The target is 8-oxo-dGTP diphosphatase, an enzyme that breaks down an oxidized nucleotide before it can be built into DNA. The site considered here is an exposed strand and the helical surface beside it.

Target sequence: MKRVHVAVAVIVNNEQEVLLSFRAANQHQGNLWEFPGGKVEVGETVQQALTRELLEELAVEVRSAEPLIEISHDYGDKTVLLDVWWSEDFSGEPHANEGQPWKWVPLHTLSDYEFPAANAPILEAINRRVGFVG

The starting minibinder, 83 residues long: MIEIGRELRREGYIIRLGEYDRETRKLSVTVEMPEGPFEVTIRLSIEVDEENRRLYLSKAARAYISDEEREELEELAFEALDQ

Here is the predicted structure of the unmutated complex.
């Protein structure tokens, strides 16, 4: 049984915007935005992976973060865990160290974006945390 | 850090009390919701008032935890802290 542990960051600035990145790996659907992050490597904590991935991809230094939600899916021979953390304490202006698009998106507009199905609980958790209600 | 380790079971979900940081007065709480295509665990942080023996739910926590559940969780939390 394999377990894949993916660190996912919800980075929110003082303008109530969240940082999204464009992950092009294996995607013909091309225009999907997602929360930045990546696989937790052997010997890393999830916080270390989060900090490393944000710095490597976007030049953002996460100073502190707190847990938000865990989402698990069983593909049979492996389980994928999305380990999602919330941070408002970061430094640096985002830029694409690897050429990937990025943007700040107002939190109240997240429902206008298309995300992978596994991300739907993340959007709900964000809404509940910031108090946005329809 | 103090591990509370108590839980409240309901139909369709489980509320668990985790680690309590006495210095920050923050208590980790999870709500496990196994229904649907994905197993979801909501991770919350709530405040503990030891002097008044109360738990204060954030707005996000109130969306998952009823007032009756908060009262039951208070009993569990302070029972554990009294040991």
């Amino acid at each position: 049984m394999k377990r894949v542990h993916v660190a996912v960051a919800v980075i929110v600035n003082n303008e109530q915007e969240v940082l999204l990145s464009f992950r092009a790996a294996n995607q013909h659907q091309g225009n999907l935005w997602e929360f930045p992050g990546g696989k937790v490597e052997v010997g890393e904590t999830v916080q270390q992976a989060l900090t490393r991935e944000l710095l490597e991809e976007l030049a953002v230094e996460v100073r502190s973060a707190e847990p938000l939600i865990e989402i698990s899916h069983d593909y049979g021979d492996k389980t994928v865990l999305l380990d999602v953390w919330w941070s408002e304490d970061f430094s640096g202006e985002p830029h694409a160290n690897e050429g990937q698009p990025w943007k700040w998106v107002p939190l109240h507009t997240l429902s206008d974006y298309e995300f992978p199905a596994a991300n739907a609980p993340i959007l709900e958790a964000i809404n509940r945390r910031v108090g946005f209600v329809g | 850090m103090i591990e509370i380790g108590r839980e409240l079971r309901r139909e369709g979900y489980i509320i668990r009390l985790g680690e309590y940081d006495r210095e920050t007065r923050k208590l980790s709480v999870t709500v496990e919701m196994p229904e649907g295509p994905f197993e979801v665990t909501i991770r919350l942080s709530i405040e503990v008032d030891e002097e008044n023996r109360r738990l204060y739910l954030s707005k996000a926590a109130r969306a998952y935890i009823s007032d009756e559940e908060r009262e039951e969780l208070e009993e569990l939390a302070f029972e554990a802290l009294d040991q």

Every structure here is predicted, and every effect on binding is a computed judgement of the interface rather than a measurement.

In the starting model, the binder's fourth strand runs along the target's, with backbone hydrogen bonds from binder Glu39, Thr41 and Arg43 to target Ser72, Glu70 and Leu68, respectively. Binder Phe38, Val40 and Ile42 rest against the target, and the binder's first helix meets target Arg128. Each step makes swaps in the parent, meaning the best binder so far.

Q: What follows from Phe38→Val/Ile42→Trp, both in the fourth strand?

A: Computed binding goes down sharply. In the parent, Phe38 nestles among target Ile71, His73, Ala117 and Ala118, and Ile42 touches target Ile69. The variant cannot be placed reliably on the target. Valine may underfill the first site, or tryptophan may crowd the second.

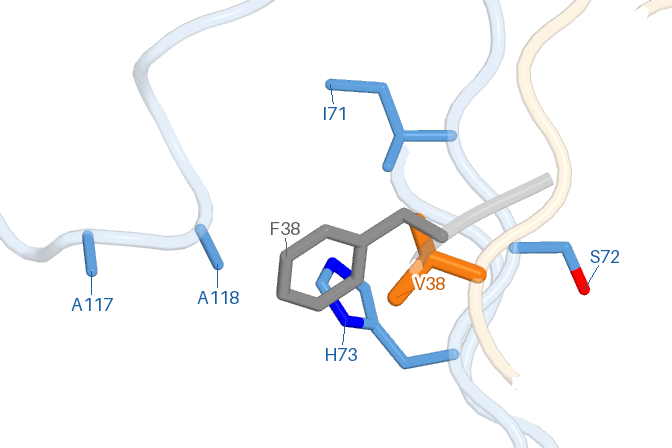
Phe38→Val near target Ile71, His73, Ala117 and Ala118, with the old side chain gray, the new one orange and target residues blue. Here and below, any dashes link polar atoms that lie close in one sampled model; a bond that most other predictions lack is treated as absent in the text.

Q: How does Glu39→Ala/Val40→Asn fare, on the same strand?

A: The modelled interface deteriorates badly, leaving no dependable arrangement. Glu39 bonds to target Ser72 through its backbone, which alanine could also do. Suspicion therefore falls on asparagine, which puts a polar amide where Val40 meets the nonpolar target residues Ile69 and Pro121.

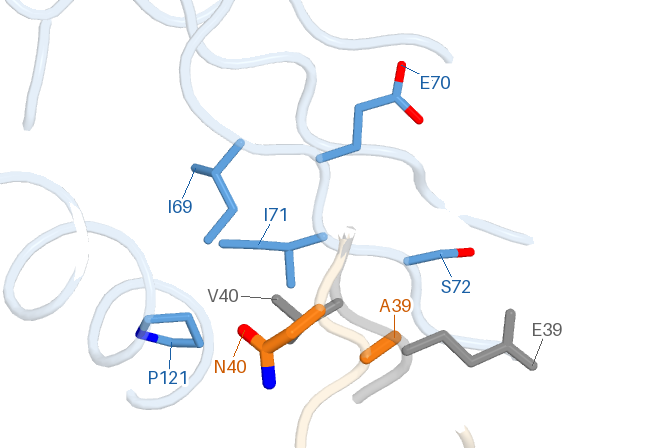
Glu39→Ala/Val40→Asn laid onto the parent's pose, beside target Ile69, Ser72 and Pro121.

Q: What about Phe38→Leu/Tyr64→Phe, which changes both the strand and the first helix?

A: The pair is predicted to be very damaging, and the binder's position becomes uncertain. Leucine keeps position 38 hydrophobic but gives up the flat ring, while position 64, next to target Arg128 in the parent, loses only a hydroxyl. The missing ring seems the likelier cause.

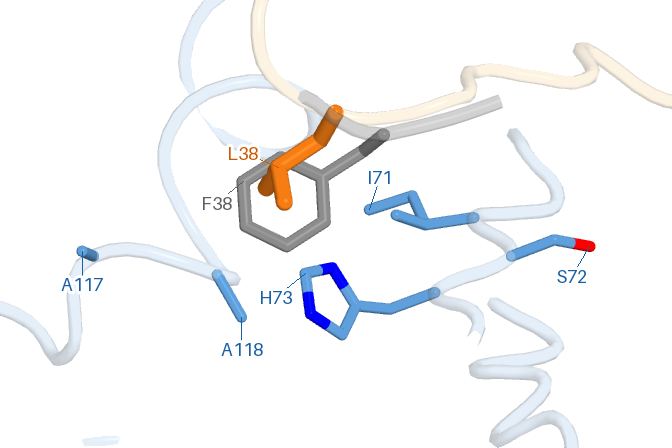
Phe38→Leu with target Ile71, His73, Ala117 and Ala118.

Q: What does Tyr64→Lys do alone in that helix?

A: Computed binding goes up greatly, and this design becomes the parent. Like tyrosine, lysine lies against target Arg128, though it brings like charges together. Elsewhere, binder Pro37 gains packing against target His73, binder Val40 reaches target Ile71, and binder Glu35 comes near the like-charged target Glu124. Binder Ala63 loses its backbone hydrogen bond to target Arg128. Removing the bulky ring may let the binder settle differently, but the contacts do not clearly explain so large a gain.

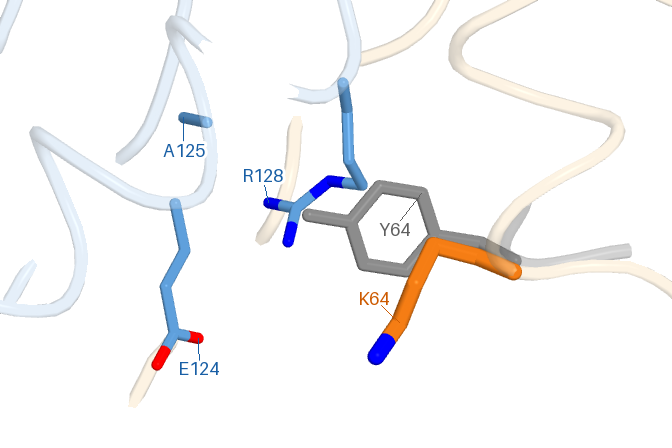
Tyr64→Lys with target Glu124, Ala125 and Arg128.

Q: With Lys64 in place, what comes of Phe38→Thr/Ala63→Tyr?

A: This is expected to be a much weaker binder, and it has no trustworthy placement. Small, polar threonine probably cannot cover the surface that Phe38 does. In the helix, tyrosine may also be too large for the spot where Ala63 touches target Arg128.

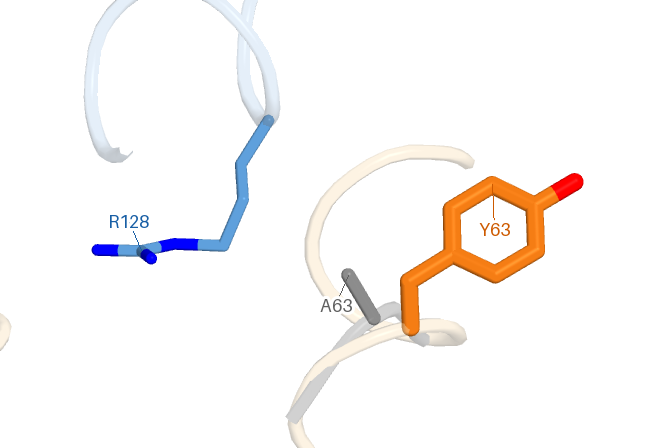
Ala63→Tyr superimposed on the parent's pose, next to target Arg128.

Q: How does the design respond to Val48→Leu/Ala60→Pro, in the fourth strand and first helix?

A: The modelled interface deteriorates. Position 48 makes no lasting target contact with either side chain. Ala60 leans on target Arg128, whereas proline meets target Arg129 instead. Proline lacks the backbone hydrogen used in helical bonding, so a local distortion is plausible.

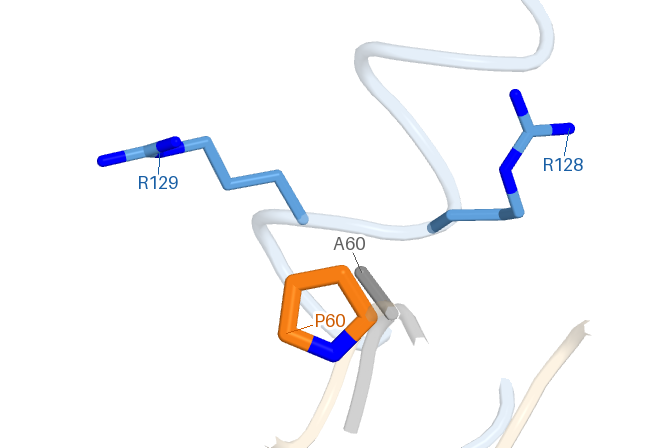
Ala60→Pro with target Arg128 and Arg129.

Q: What is the effect of Phe38→Ile/Val40→Asp?

A: These swaps are predicted to diminish binding severely, and no reliable complex emerges. The parent's Val40 sits against target Ile69, Ile71 and Pro121, where aspartate would probably shed water without finding a countercharge. Isoleucine at 38 may add to the cost, since its branched shape differs from a ring.

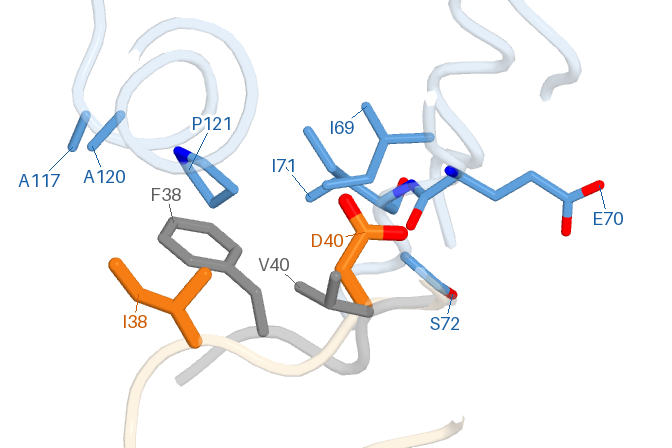
Phe38→Ile/Val40→Asp laid onto the parent's pose, near target Ile69, Ile71, Ala117 and Pro121.

Q: And Glu35→Ile/Phe38→Glu, which involves the third strand too?

A: Computed binding falls steeply, with the binder's placement unresolved. Removing Glu35 should ease repulsion from target Glu124. Any such benefit is apparently outweighed, perhaps because the new glutamate brings a charge to the largely nonpolar site of Phe38.

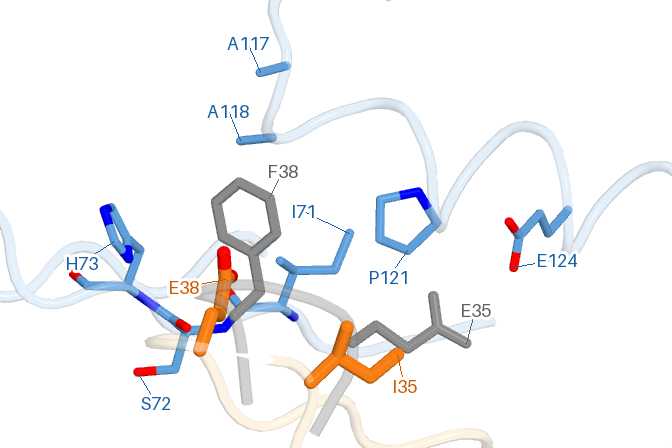
Glu35→Ile/Phe38→Glu overlaid on the parent's pose, with target Ile71, His73, Pro121 and Glu124.

Q: Where does Met33→Lys/Phe38→Trp lead?

A: The variant is expected to be a far weaker binder, and its contacts cannot be assigned with confidence. Tryptophan is aromatic, but its double ring may not fit between target Ile71, His73, Ala117 and Ala118. Met33, in the binder's third strand, has no consistent target contact, though a lysine there could disturb the binder's own fold.

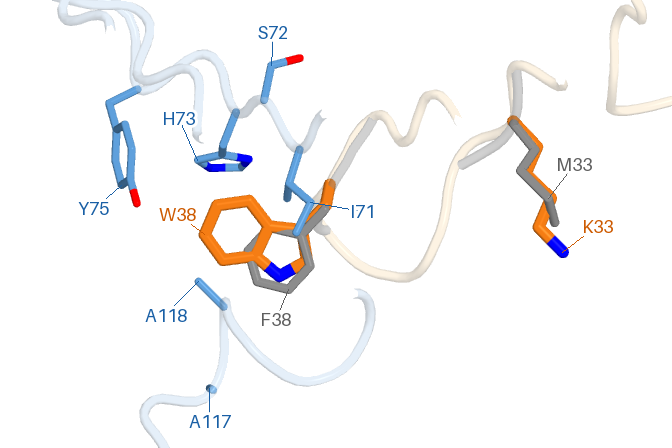
Met33→Lys/Phe38→Trp with target Ile71, His73, Tyr75 and Ala118.

Q: What happens with Phe38→Gln by itself?

A: The swap is predicted to be highly damaging. With nothing else changed, replacing this ring with a flexible polar side chain is enough to lose a well-defined complex. The likely reason is that Phe38 bridges the target's strand, at Ile71 and His73, and its helix, at Ala117 and Ala118.

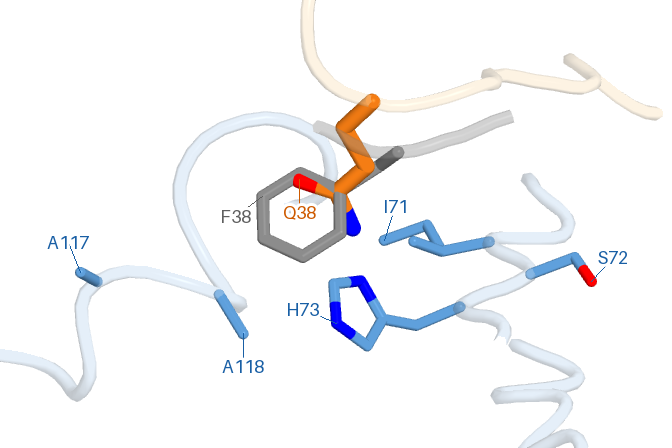
Phe38→Gln beside target Ile71, His73, Ala117 and Ala118.

Q: How does Phe38→Val/Ala60→Ser compare with the parent?

A: The modelled interface deteriorates greatly, and no convincing placement remains. Serine adds a hydroxyl where Ala60 touches target Arg128. Valine at 38 has now fared poorly with different companions, which points to the lost ring without clearing serine.

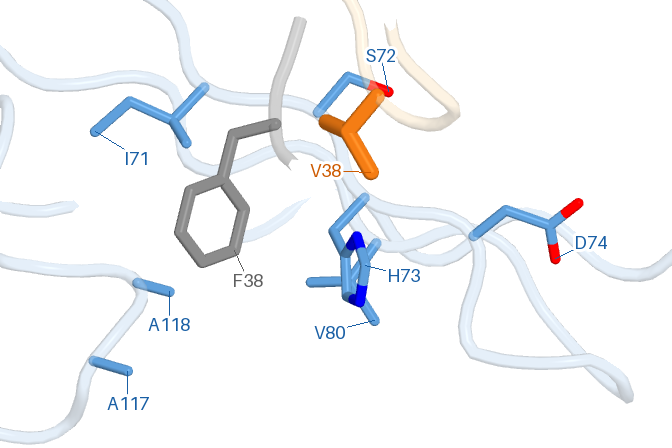
Phe38→Val laid onto the parent's pose, among target Ile71, His73, Ala117 and Ala118.

Q: Further along the fourth strand, what does Thr41→His/Ile42→Asp do?

A: Computed binding drops heavily, and the model cannot settle on a binding position. Histidine could in principle keep the backbone bond from Thr41 to target Glu70. Ile42, however, lies against target Ile69 and Arg128, and aspartate probably cannot replace that hydrophobic packing, even with an arginine nearby.

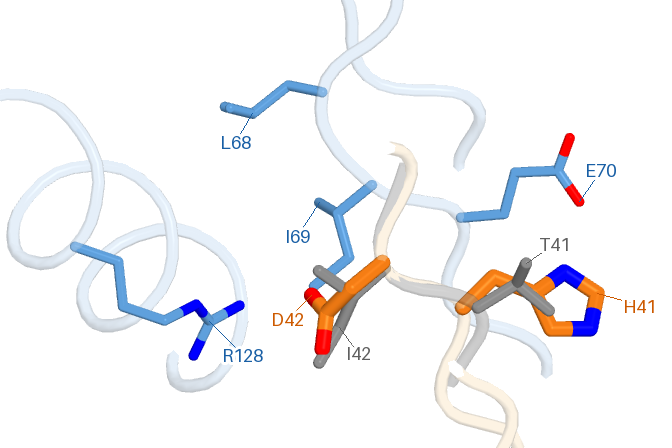
Thr41→His/Ile42→Asp superimposed on the parent's pose, with target Ile69, Glu70 and Arg128.

Q: What results from Phe38→Tyr/Thr41→Arg?

A: The pair is predicted to be advantageous, and both swaps enter the parent. Tyr38 keeps the ring's contacts and adds a hydrogen bond to the backbone of target Ala118. Arg41 preserves the backbone bond to target Glu70, while its side chain lies along that glutamate and forms a salt bridge. Each adds a polar interaction while retaining the old ones, so either or both may account for the gain.

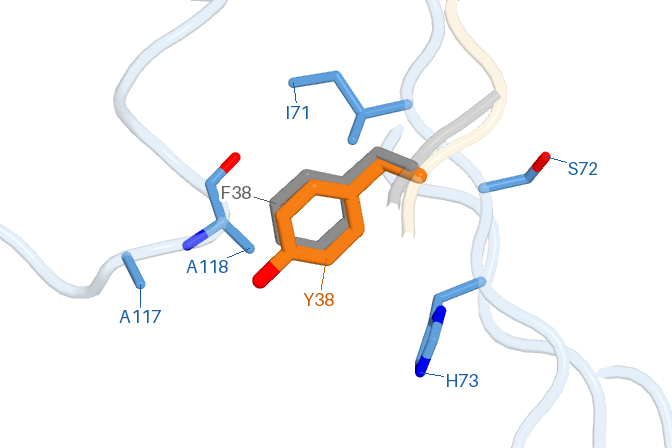
Phe38→Tyr with target Ile71, His73, Ala117 and Ala118.

Q: In this setting, what is the effect of Lys64→Tyr, which restores the starting residue?

A: Computed binding goes down. Tyrosine still touches target Arg128, and binder Ala63 regains its hydrogen bond there. Binder Arg43 gains contact with target Glu70 and a salt bridge to target Asp83. Meanwhile binder Pro37 loses its packing against target His73, and binder Glu35 leaves target Pro121 and Glu124. The ring seems to shift how the binder sits, and the new bonds apparently do not compensate.

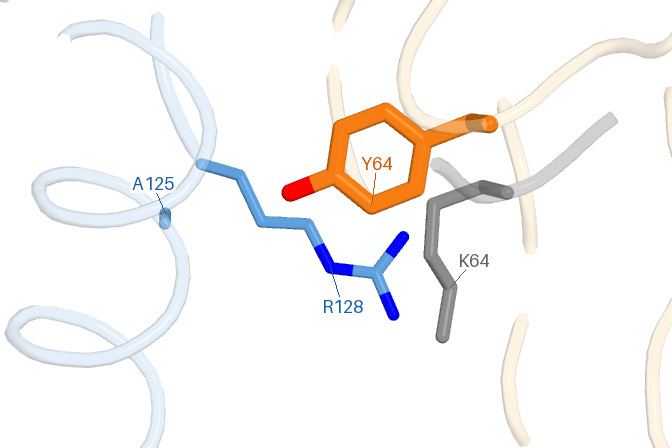
Lys64→Tyr with target Ala125 and Arg128.

Q: What if the helix receives Ala60→Gly/Lys64→Tyr together?

A: This is predicted to diminish binding greatly. The contact changes of the previous step recur, and position 60 also loses its packing and backbone hydrogen bond with target Arg128. Since the loss exceeds that from Lys64→Tyr alone, glycine appears to carry its own cost, perhaps by removing a methyl group and loosening the helix.

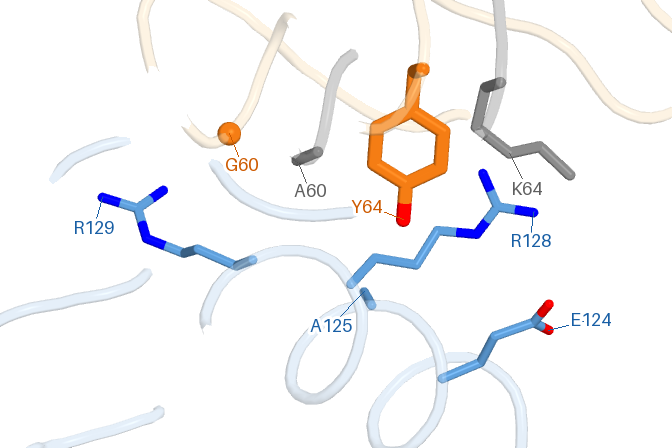
Ala60→Gly/Lys64→Tyr near target Glu124, Arg128 and Arg129.

Q: How does Thr30→Ser/Glu35→Arg fare in the third strand?

A: The modelled interface improves, and both swaps are carried forward. Arg35 gives up the glutamate's contact with target Pro121 but turns a like-charge encounter with target Glu124 into a salt bridge. Position 30 has no persistent target contact before or after, so the charge reversal is the likelier cause, although it is not tested alone.

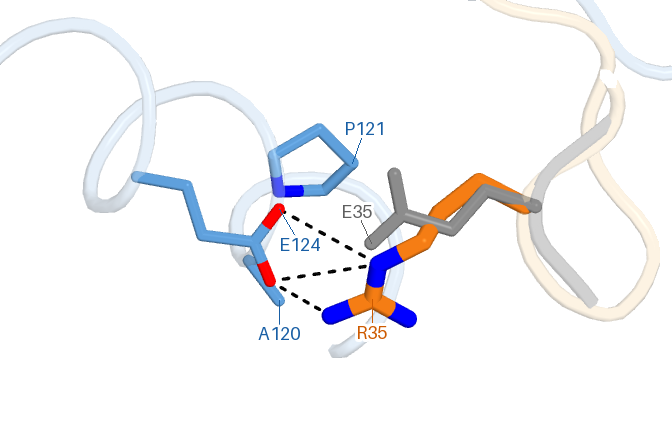
Glu35→Arg with target Ala120, Pro121 and Glu124.

Q: What comes of Tyr38→Lys/Val40→Leu?

A: A much weaker binder is expected, with no credible docked arrangement. Lysine lacks the ring and hydroxyl that Tyr38 uses for packing and for bonding to target Ala118. Leucine remains hydrophobic but may be too bulky where Val40 meets target Ile69 and Pro121.

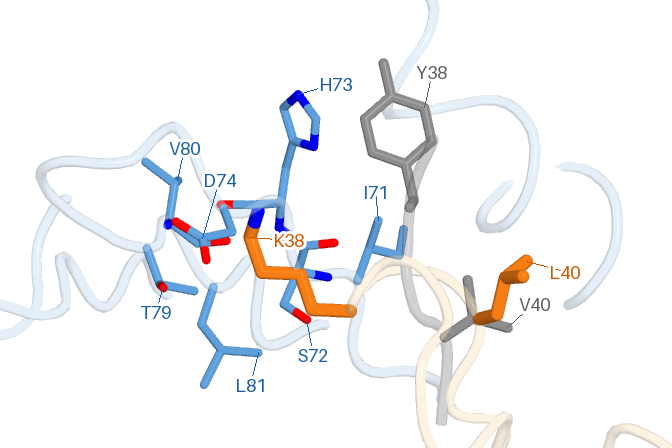
Tyr38→Lys/Val40→Leu overlaid on the parent's pose, near target Ile71, Ser72 and His73.

Q: What does Ile42→Tyr do in the fourth strand?

A: It is predicted to be damaging, so the parent stays. Tyrosine keeps contact with target Ile69 and touches and hydrogen-bonds to target Glu124, but loses target Arg128. Binder Lys64 also leaves that arginine for a salt bridge with target Glu124. This suggests that packing around the arginine is worth more than the new polar bonds.

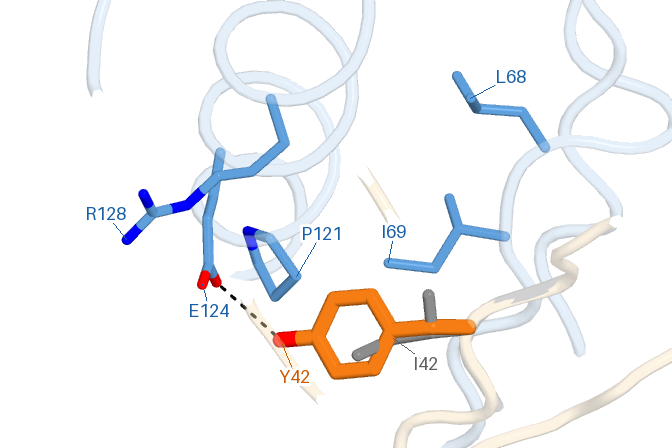
Ile42→Tyr with target Ile69, Glu124 and Arg128.

The best design overall carries Thr30→Ser/Glu35→Arg/Phe38→Tyr/Thr41→Arg/Tyr64→Lys. Its interface is modelled with confidence, and it is expected to be a much stronger binder than the start.

Final sequence: MIEIGRELRREGYIIRLGEYDRETRKLSVSVEMPRGPYEVRIRLSIEVDEENRRLYLSKAARAKISDEEREELEELAFEALDQ

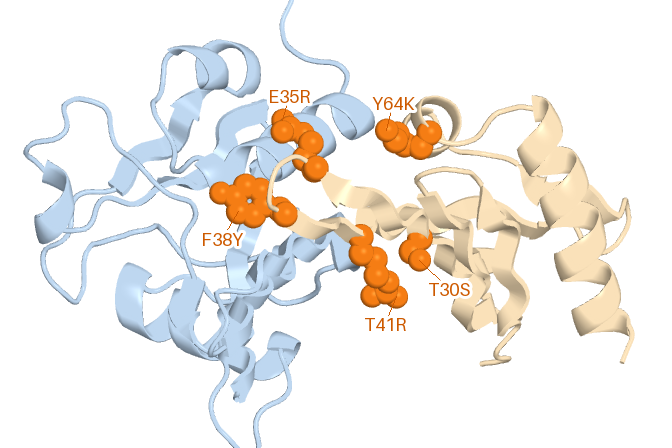
The whole final complex, with the target pale blue, the binder pale orange and side chains that differ from the start as orange spheres.

For this target, the predictions favor a binder strand that pairs, through positions 39, 41 and 43, with the backbone of target Ser72, Glu70 and Leu68. They favor a single aromatic ring at binder position 38, either phenylalanine or a tyrosine that can also bond to target Ala118. Beside it, valine at 40 and isoleucine at 42 supply compact hydrophobic cover for target Ile69. Around this core, the favored design sets Arg35 against target Glu124, and Arg41 and Arg43 against target Glu70. Facing target Arg128, the predictions prefer a helix with lysine rather than tyrosine at 64, and the best design keeps small alanines at 60 and 63.

The clearest things to avoid in the binder are losing the ring at 38, tyrosine at 42 and glycine at 60. Paired swaps also argue, less directly, against tryptophan at 38 or 42, polar or acidic side chains at 40 and 42, and proline at 60.